Side-chain edits in a minibinder designed against Gloeobacter Glr3952

The target was the Glr3952 protein from Gloeobacter, possibly represented here by a single domain.

Target sequence: MPRLSGFEIAESVQELSRLLRECVSTRGKERLQVLYLYKAGLMGCERDLAAFVGRNPSTVYRWLQCYRRGGLRRLLSPKSGGGRTAGIRGTVLDKLVAYLEAAQGFNSYKQVQAWLRNECGLEVSYKVVHATLRYRLGLRPSSGPPGTGNA

Starting 74-residue minibinder: MSESDKEFYKLMKEAAKLLQEIRELARELGIDEKVFFKLIKIYVEIQINGDIKEAEKLEKIIKEIVEELKKKAQ

This is the structural model for those sequences.
Amino acid sequence: MPRLSGFEIAESVQELSRLLRECVSTRGKERLQVLYLYKAGLMGCERDLAAFVGRNPSTVYRWLQCYRRGGLRRLLSPKSGGGRTAGIRGTVLDKLVAYLEAAQGFNSYKQVQAWLRNECGLEVSYKVVHATLRYRLGLRPSSGPPGTGNA
Amino acid sequence: MSESDKEFYKLMKEAAKLLQEIRELARELGIDEKVFFKLIKIYVEIQINGDIKEAEKLEKIIKEIVEELKKKAQ
Repeated sequence: MPRLSGFEIAESVQELSRLLRECVSTRGKERLQVLYLYKAGLMGCERDLAAFVGRNPSTVYRWLQCYRRGGLRRLLSPKSGGGRTAGIRGTVLDKLVAYLEAAQGFNSYKQVQAWLRNECGLEVSYKVVHATLRYRLGLRPSSGPPGTGNA
Repeated sequence: MSESDKEFYKLMKEAAKLLQEIRELARELGIDEKVFFKLIKIYVEIQINGDIKEAEKLEKIIKEIVEELKKKAQ
């Protein structure tokens, strides 16, 4: 099913838009973005959708199969999804959010990666850190020197 | 749903139609789809933020782009 022909989304564009706006997790926002773009007719294939969210087409395909099997409930479930990477979640995610709030942001994704290793004992890839900050938390690094353009 | 929410959804629905036109015209003219993807990224960010002022700005910019592309397709 790589071409999405005949794929149906039960929710309306308006409902998906509301859910997207109300969603607080990066994981949920990415998946809802895919459904929204497809339902709205803005993107019709896995390649486009994957390129938009920065994922492999096979990952988006698996998301759409989760949705087909169990709707939004299954798609948005924390345990859906693959990969052996632990990710940033639970107590560590809470510590990260508190750290970023106290610092009013961050300078680079590598800085946060090092912080997680050193302060939380969590070894995660740069890609996981980038996805968590950029998409799950909706944050971007501060501009480089001279440090203008806070988000 | 509030009056502001109704207006936001209306603007974004119209913007989506115009974005589809941009993609169709760009393909007809042989224009790179990178601009379309950038516009979609901005569109989705506005959907997430729900900022009606940004939605109004986006719709105006998209209308201008559609009109420019239509002139080139003539």

The target site comprised helical residues, including Ser17, Leu20, Arg21, Tyr36, Leu37, Asp48 and Phe52, and a loop formed by Gly41, Leu42 and Met43. The binder faced it with its first and second helices. All structures and outcomes were computed rather than measured, and may not reflect real binding. Each variant was made from the running best, initially the starting design.

The variant with isoleucine in place of Leu19 and tryptophan in place of Ile40 was predicted to be a far worse binder than the running best. Position 19, on the first helix, lost its contact with target Leu42. Trp40, on the second, still met target Leu37, Leu42, Met43 and Phe52, but may have crowded them. The effects of the two edits could not be separated.

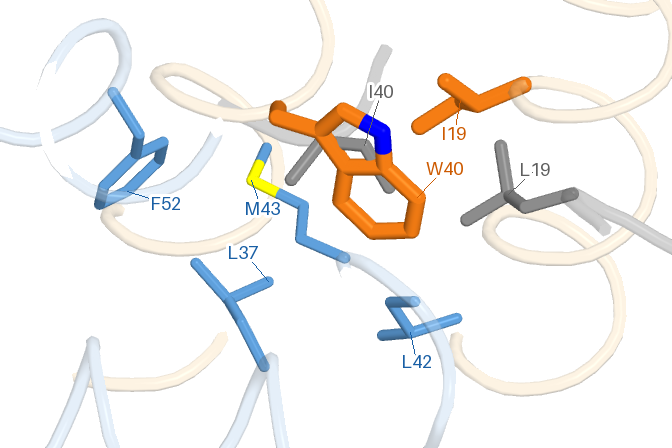
Tryptophan in place of Ile40 and isoleucine in place of Leu19, with old side chains gray, new ones orange and target Leu37, Leu42, Met43 and Phe52 blue. Only one of the repeated predictions is pictured each time, with dashes for its possible hydrogen bonds; the text goes by what most predictions agree on, which may be fewer bonds.

The binder with tryptophan in place of Lys41, on the second helix, was expected to bind less avidly than the running best. Both side chains lay against target Phe52, and the backbone of binder Gly50 gained a hydrogen bond to target Arg21. These contacts did not explain the decline.

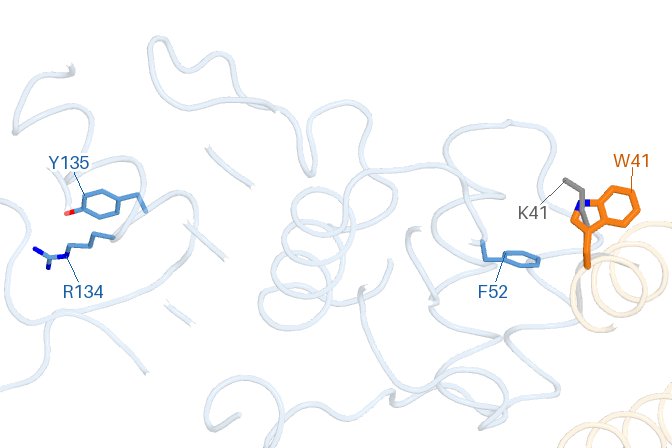
Tryptophan in place of Lys41, with target Phe52, Arg134 and Tyr135.

Per the model, methionine in place of Gln20, on the first helix, probably impaired recognition of the target. Glutamine had hydrogen-bonded to the backbone of target Ala40 and Gly41, whereas methionine only leaned on target Leu42. Binder Ile40 also lost touch with target Leu37. A nonpolar contact seemed a poor exchange for the backbone bonds.

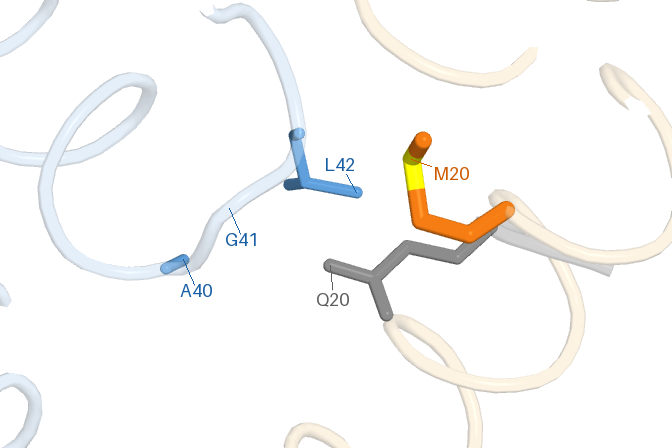
Methionine in place of Gln20, with target Ala40, Gly41 and Leu42.

The variant with leucine in place of Lys41 was modelled as a far worse binder than the running best. Contact with target Phe52 persisted, leaving no clear structural cause. As with tryptophan, loss of the charged tip may have mattered.

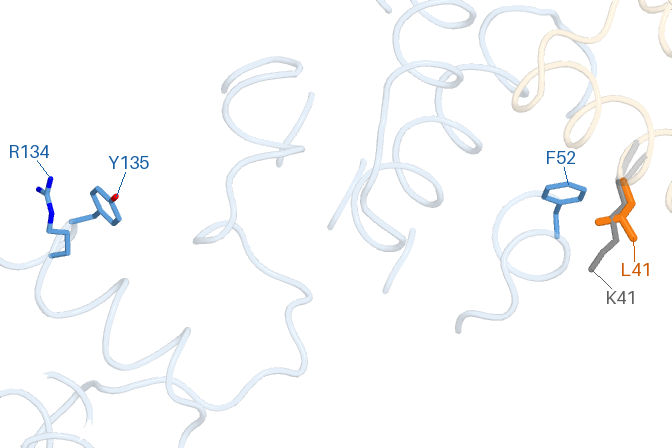
Leucine in place of Lys41, with target Phe52, Arg134 and Tyr135.

The binder with tyrosine in place of both Ala16 and Ile48 was expected to bind far less avidly than the running best. Ala16, on the first helix, had adjoined target Leu42, and Ile48, on the second, target Leu20. The variant could not be placed reliably on the target, so its contacts were unknown. Either ring may have been too bulky.

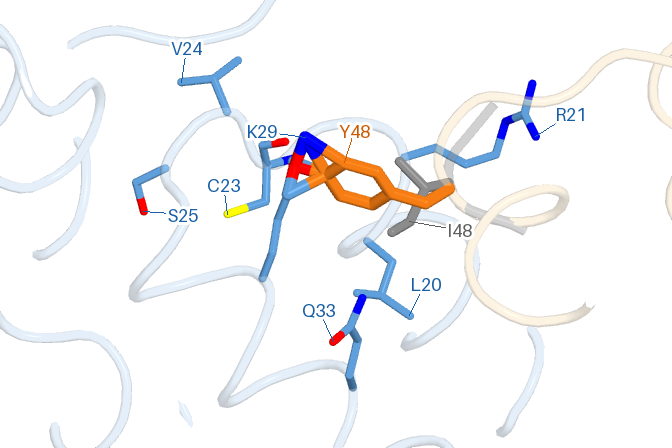
Tyrosine in place of Ile48, with target residues including Leu20, Arg21, Lys29 and Gln33.

Per the model, tryptophan in place of Phe37 together with isoleucine in place of Val44 probably enhanced recognition. Both lay on the second helix. Trp37 retained target Met43 and Asp48 and also reached Ala51 and Phe52, while Ile44 added target Tyr36 to Gln33, Leu37 and Phe52. The larger side chains plausibly covered this mostly nonpolar surface more fully, although neither could be credited alone. Both edits were carried forward.

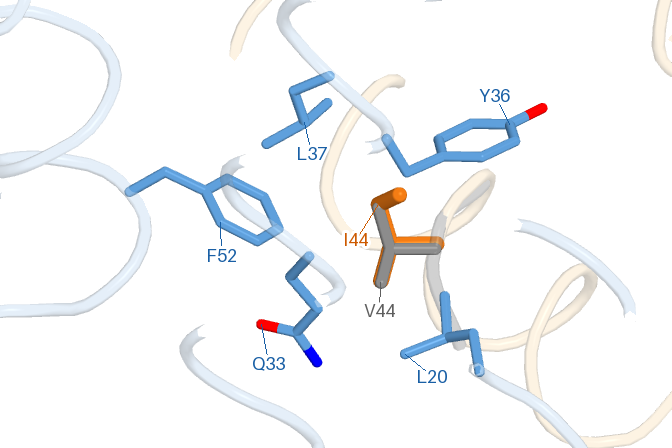
Isoleucine in place of Val44, with target Leu20, Gln33, Tyr36, Leu37 and Phe52.

The variant with glutamate in place of Gln47, on the second helix, was predicted to be about as good a binder as the running best. Glutamate, similar in shape and also a hydrogen-bond acceptor, preserved the bonds to target Ser17 and Tyr36. New contacts with target Arg21, from its backbone and from binder Phe8, brought no evident advantage. The edit was not kept.

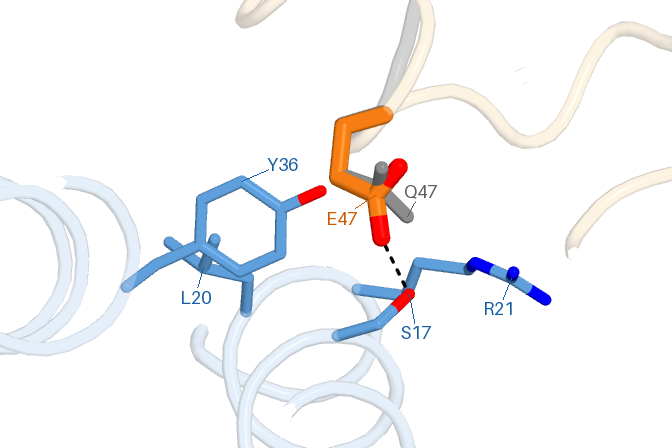
Glutamate in place of Gln47, with target Ser17, Leu20, Arg21 and Tyr36.

The binder with aspartate in place of Gly50, a loop residue, was expected to bind less avidly than the running best. Aspartate rested against target Arg21, which glycine had only grazed, but formed no salt bridge. The loop may have depended on the backbone freedom of glycine.

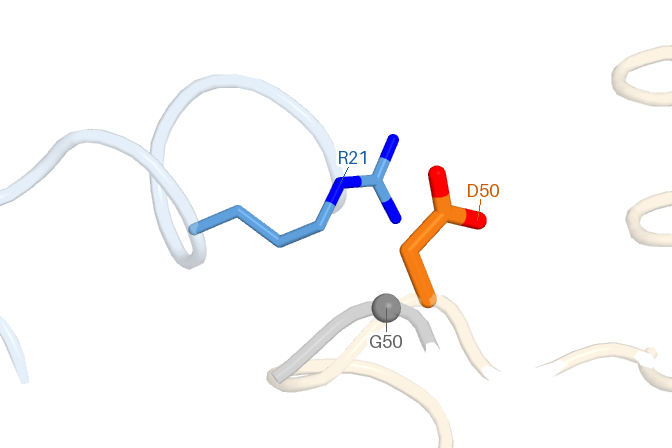
Aspartate in place of Gly50, with target Arg21.

Per the model, leucine in place of Ile48 probably impaired recognition severely. Both isomers touched target Leu20, so the contacts offered no explanation, though their different branching may have altered the fit.

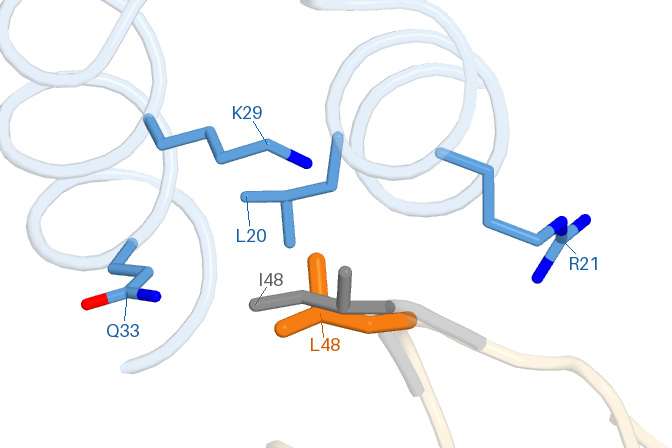
Leucine in place of Ile48, with target Leu20, Arg21, Lys29 and Gln33.

The variant with alanine in place of Ile40 and leucine in place of Ile44 was computed to be a far worse binder than the running best. Ala40 lost target Leu37 and Leu42 and scarcely reached Met43 and Phe52. Leu44 also lost target Leu37, and binder Trp37 parted from target Ala51. Together the edits apparently left the nonpolar center of the interface underfilled.

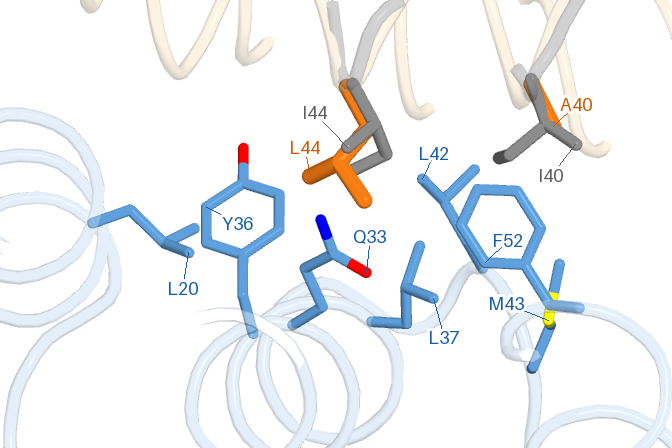
Alanine in place of Ile40 and leucine in place of Ile44, with target residues including Tyr36, Leu37, Leu42, Met43 and Phe52.

The binder with isoleucine in place of Trp37 was expected to bind far less avidly than the running best. The indole had spanned target Met43, Asp48, Ala51 and Phe52, whereas isoleucine merely brushed Met43 and Phe52. A new hydrogen bond from binder Arg23 to the backbone of target Leu42 seemingly could not offset the lost coverage.

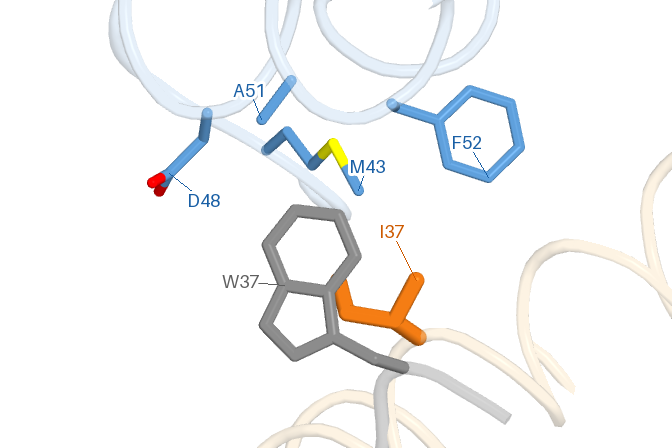
Isoleucine in place of Trp37, with target Met43, Asp48, Ala51 and Phe52.

Per the model, aspartate in place of Tyr9 together with valine in place of Tyr43 probably impaired recognition greatly. On the first helix, position 9 exchanged a hydrogen bond to target Arg21 for one to Gln14. On the second, Val43 still touched target Tyr36 but lost the hydrogen bond to it and the contact with target Leu42. Removal of either ring could have been responsible.

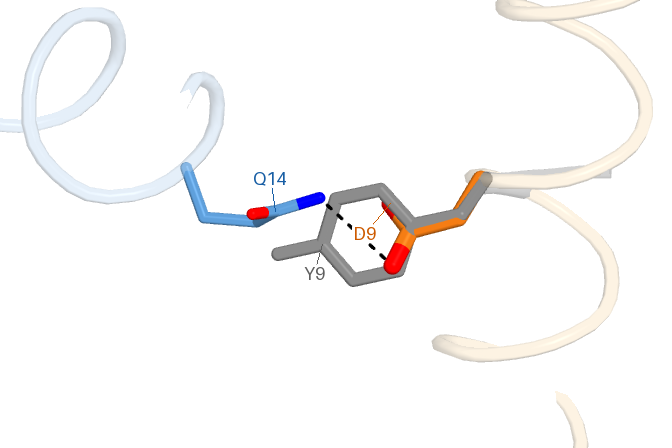
Aspartate in place of Tyr9, with target Gln14 and the old binder superimposed on the new pose.

The variant with leucine in place of binder Phe36, on the second helix, was predicted to be a far worse binder than the running best. Phenylalanine had only skimmed target Leu42 and Met43, and leucine made no lasting contact. Elsewhere, binder Ala16 lost target Leu42, binder Gln20 its bond to target Gly41, and binder Ile40 target Leu37. This suggested that the ring helped hold other interface residues in position.

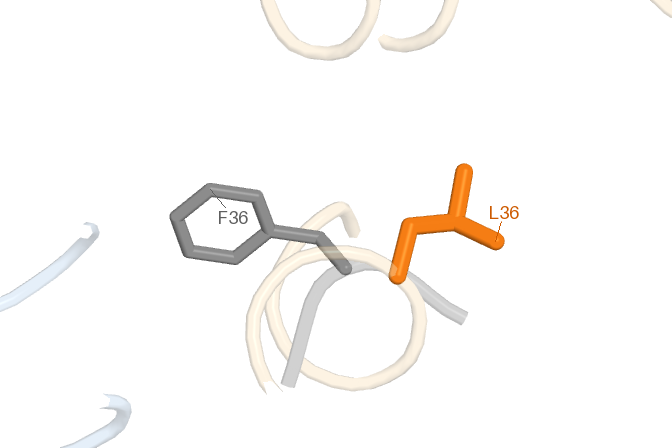
Leucine in place of binder Phe36, with the old binder superimposed on the new pose and no target residue near enough to draw.

The binder with leucine in place of Tyr43 was expected to bind less avidly than the running best. Like valine, leucine stayed against target Tyr36 without hydrogen-bonding to it or reaching target Leu42. Binder Ile40 lost target Met43, and new contacts from binder Arg23, Phe36 and Ile48 did not compensate. The hydroxyl and reach of tyrosine appeared to suit this position.

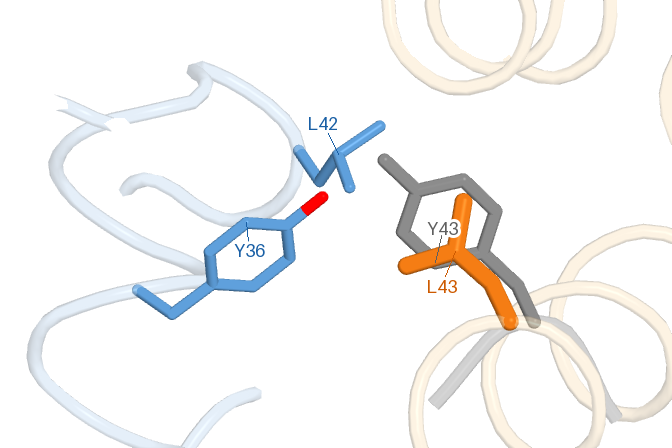
Leucine in place of Tyr43, with target Tyr36 and Leu42.

Per the model, asparagine in place of Ile40 together with threonine in place of Ile44 probably impaired recognition severely. Both isoleucines had nestled against target Leu37 and Phe52, and no dependable arrangement of the complex emerged without them. Burying polar groups on this nonpolar patch was presumably costly.

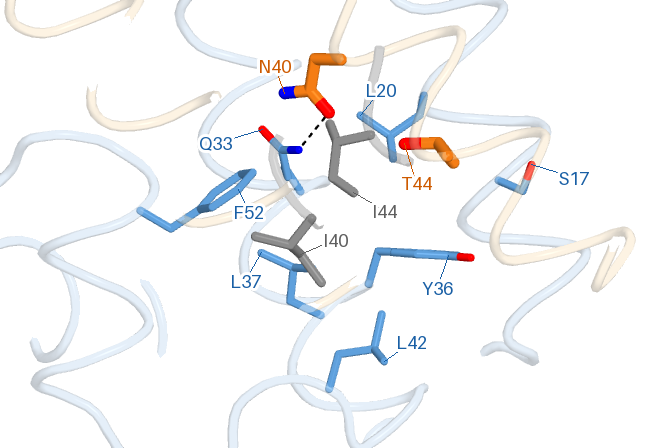
Asparagine in place of Ile40 and threonine in place of Ile44, with target residues including Gln33, Tyr36, Leu37, Leu42 and Phe52.

The variant with tyrosine in place of Trp37 was modelled as a far worse binder than the running best. Tyrosine kept target Met43 and hydrogen-bonded to Asp48, but lost Ala51 and Phe52. Binder Ile40 also lost target Met43. Broad coverage seemed to matter more here than an added polar bond.

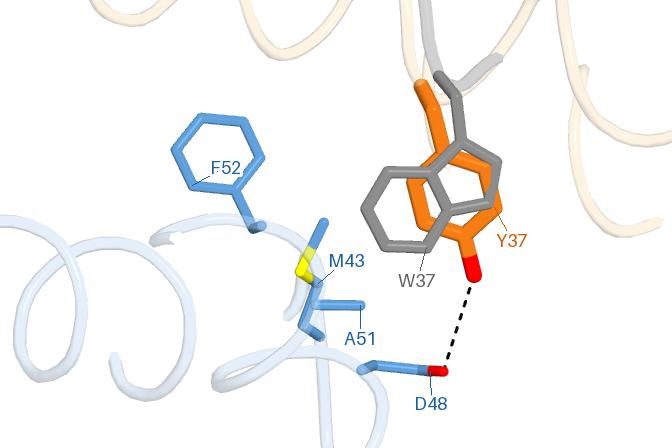
Tyrosine in place of Trp37, with target Met43, Asp48, Ala51 and Phe52.

The binder with methionine in place of Lys41 was expected to bind far less avidly than the running best. Contact with target Phe52 again survived. Because methionine resembles lysine in its flexible, unbranched chain, the result pointed to a role for the charge, although no salt bridge had been seen.

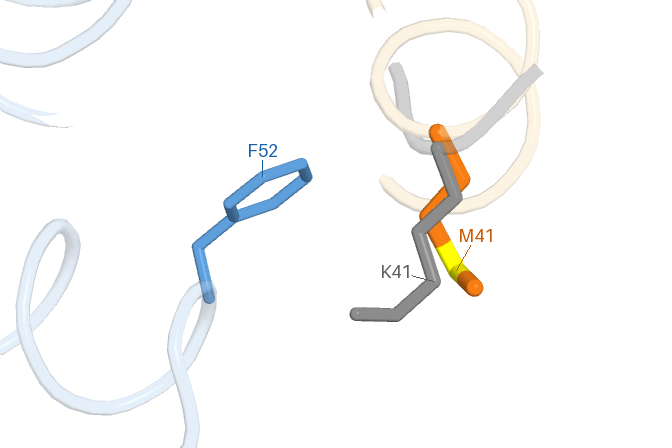
Methionine in place of Lys41, with target Phe52.

Per the model, lysine in place of Gln20 probably enhanced recognition. In the running best, glutamine had lain along target Gly41 and Leu42 and hydrogen-bonded to the Gly41 backbone. Lysine kept both neighbors and bonded instead to the backbone of target Ala40. Its amine, unlike methionine, could donate a hydrogen bond, and its charge may have suited the carbonyls at the end of the target helix. The edit was kept.

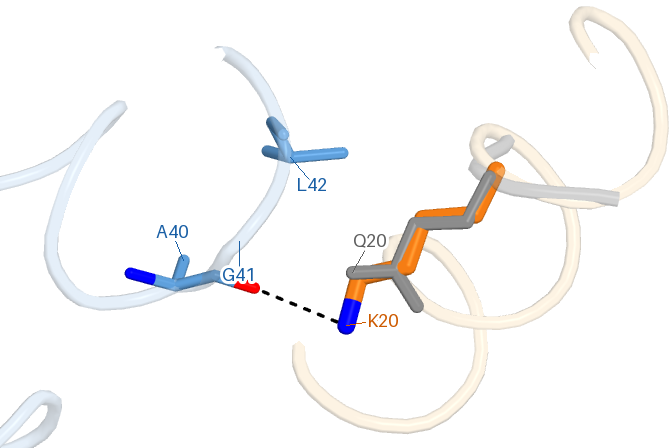
Lysine in place of Gln20, with target Ala40, Gly41 and Leu42.

The best design overall carried lysine in place of Gln20, tryptophan in place of Phe37 and isoleucine in place of Val44. It was predicted to be a far better binder than the starting design, and its interface was modelled with confidence.

Final sequence: MSESDKEFYKLMKEAAKLLKEIRELARELGIDEKVFWKLIKIYIEIQINGDIKEAEKLEKIIKEIVEELKKKAQ

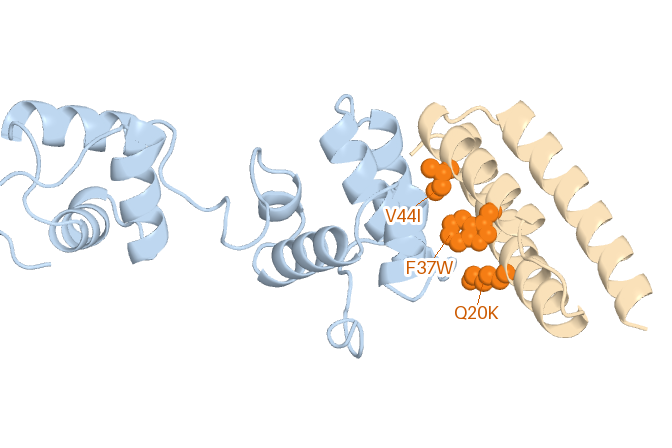
The final complex, with the target pale blue, the binder pale orange and the changed side chains Lys20, Trp37 and Ile44 as orange spheres.

The predictions favored a closely fitted nonpolar face on the binder's second helix: tryptophan at 37 across target Met43, Asp48 and Phe52, isoleucines at 40 and 44 over target Leu37 and Phe52, and isoleucine at 48 against target Leu20. Positions 40 and 44, however, were only tested in paired edits. Around this face, the predictions favored hydrogen-bonding side chains: lysine at 20 for the target backbone at Ala40, tyrosine at 43 for target Tyr36, and glutamine or glutamate at 47 for target Ser17 and Tyr36. They also favored retaining binder Phe36, Lys41 and Gly50 despite their sparse contacts. They disfavored smaller residues at binder positions 37 and 43, nonpolar replacements at 20 and 41, and combinations that made position 40 much larger, smaller or polar or put aromatic rings at 16 and 48.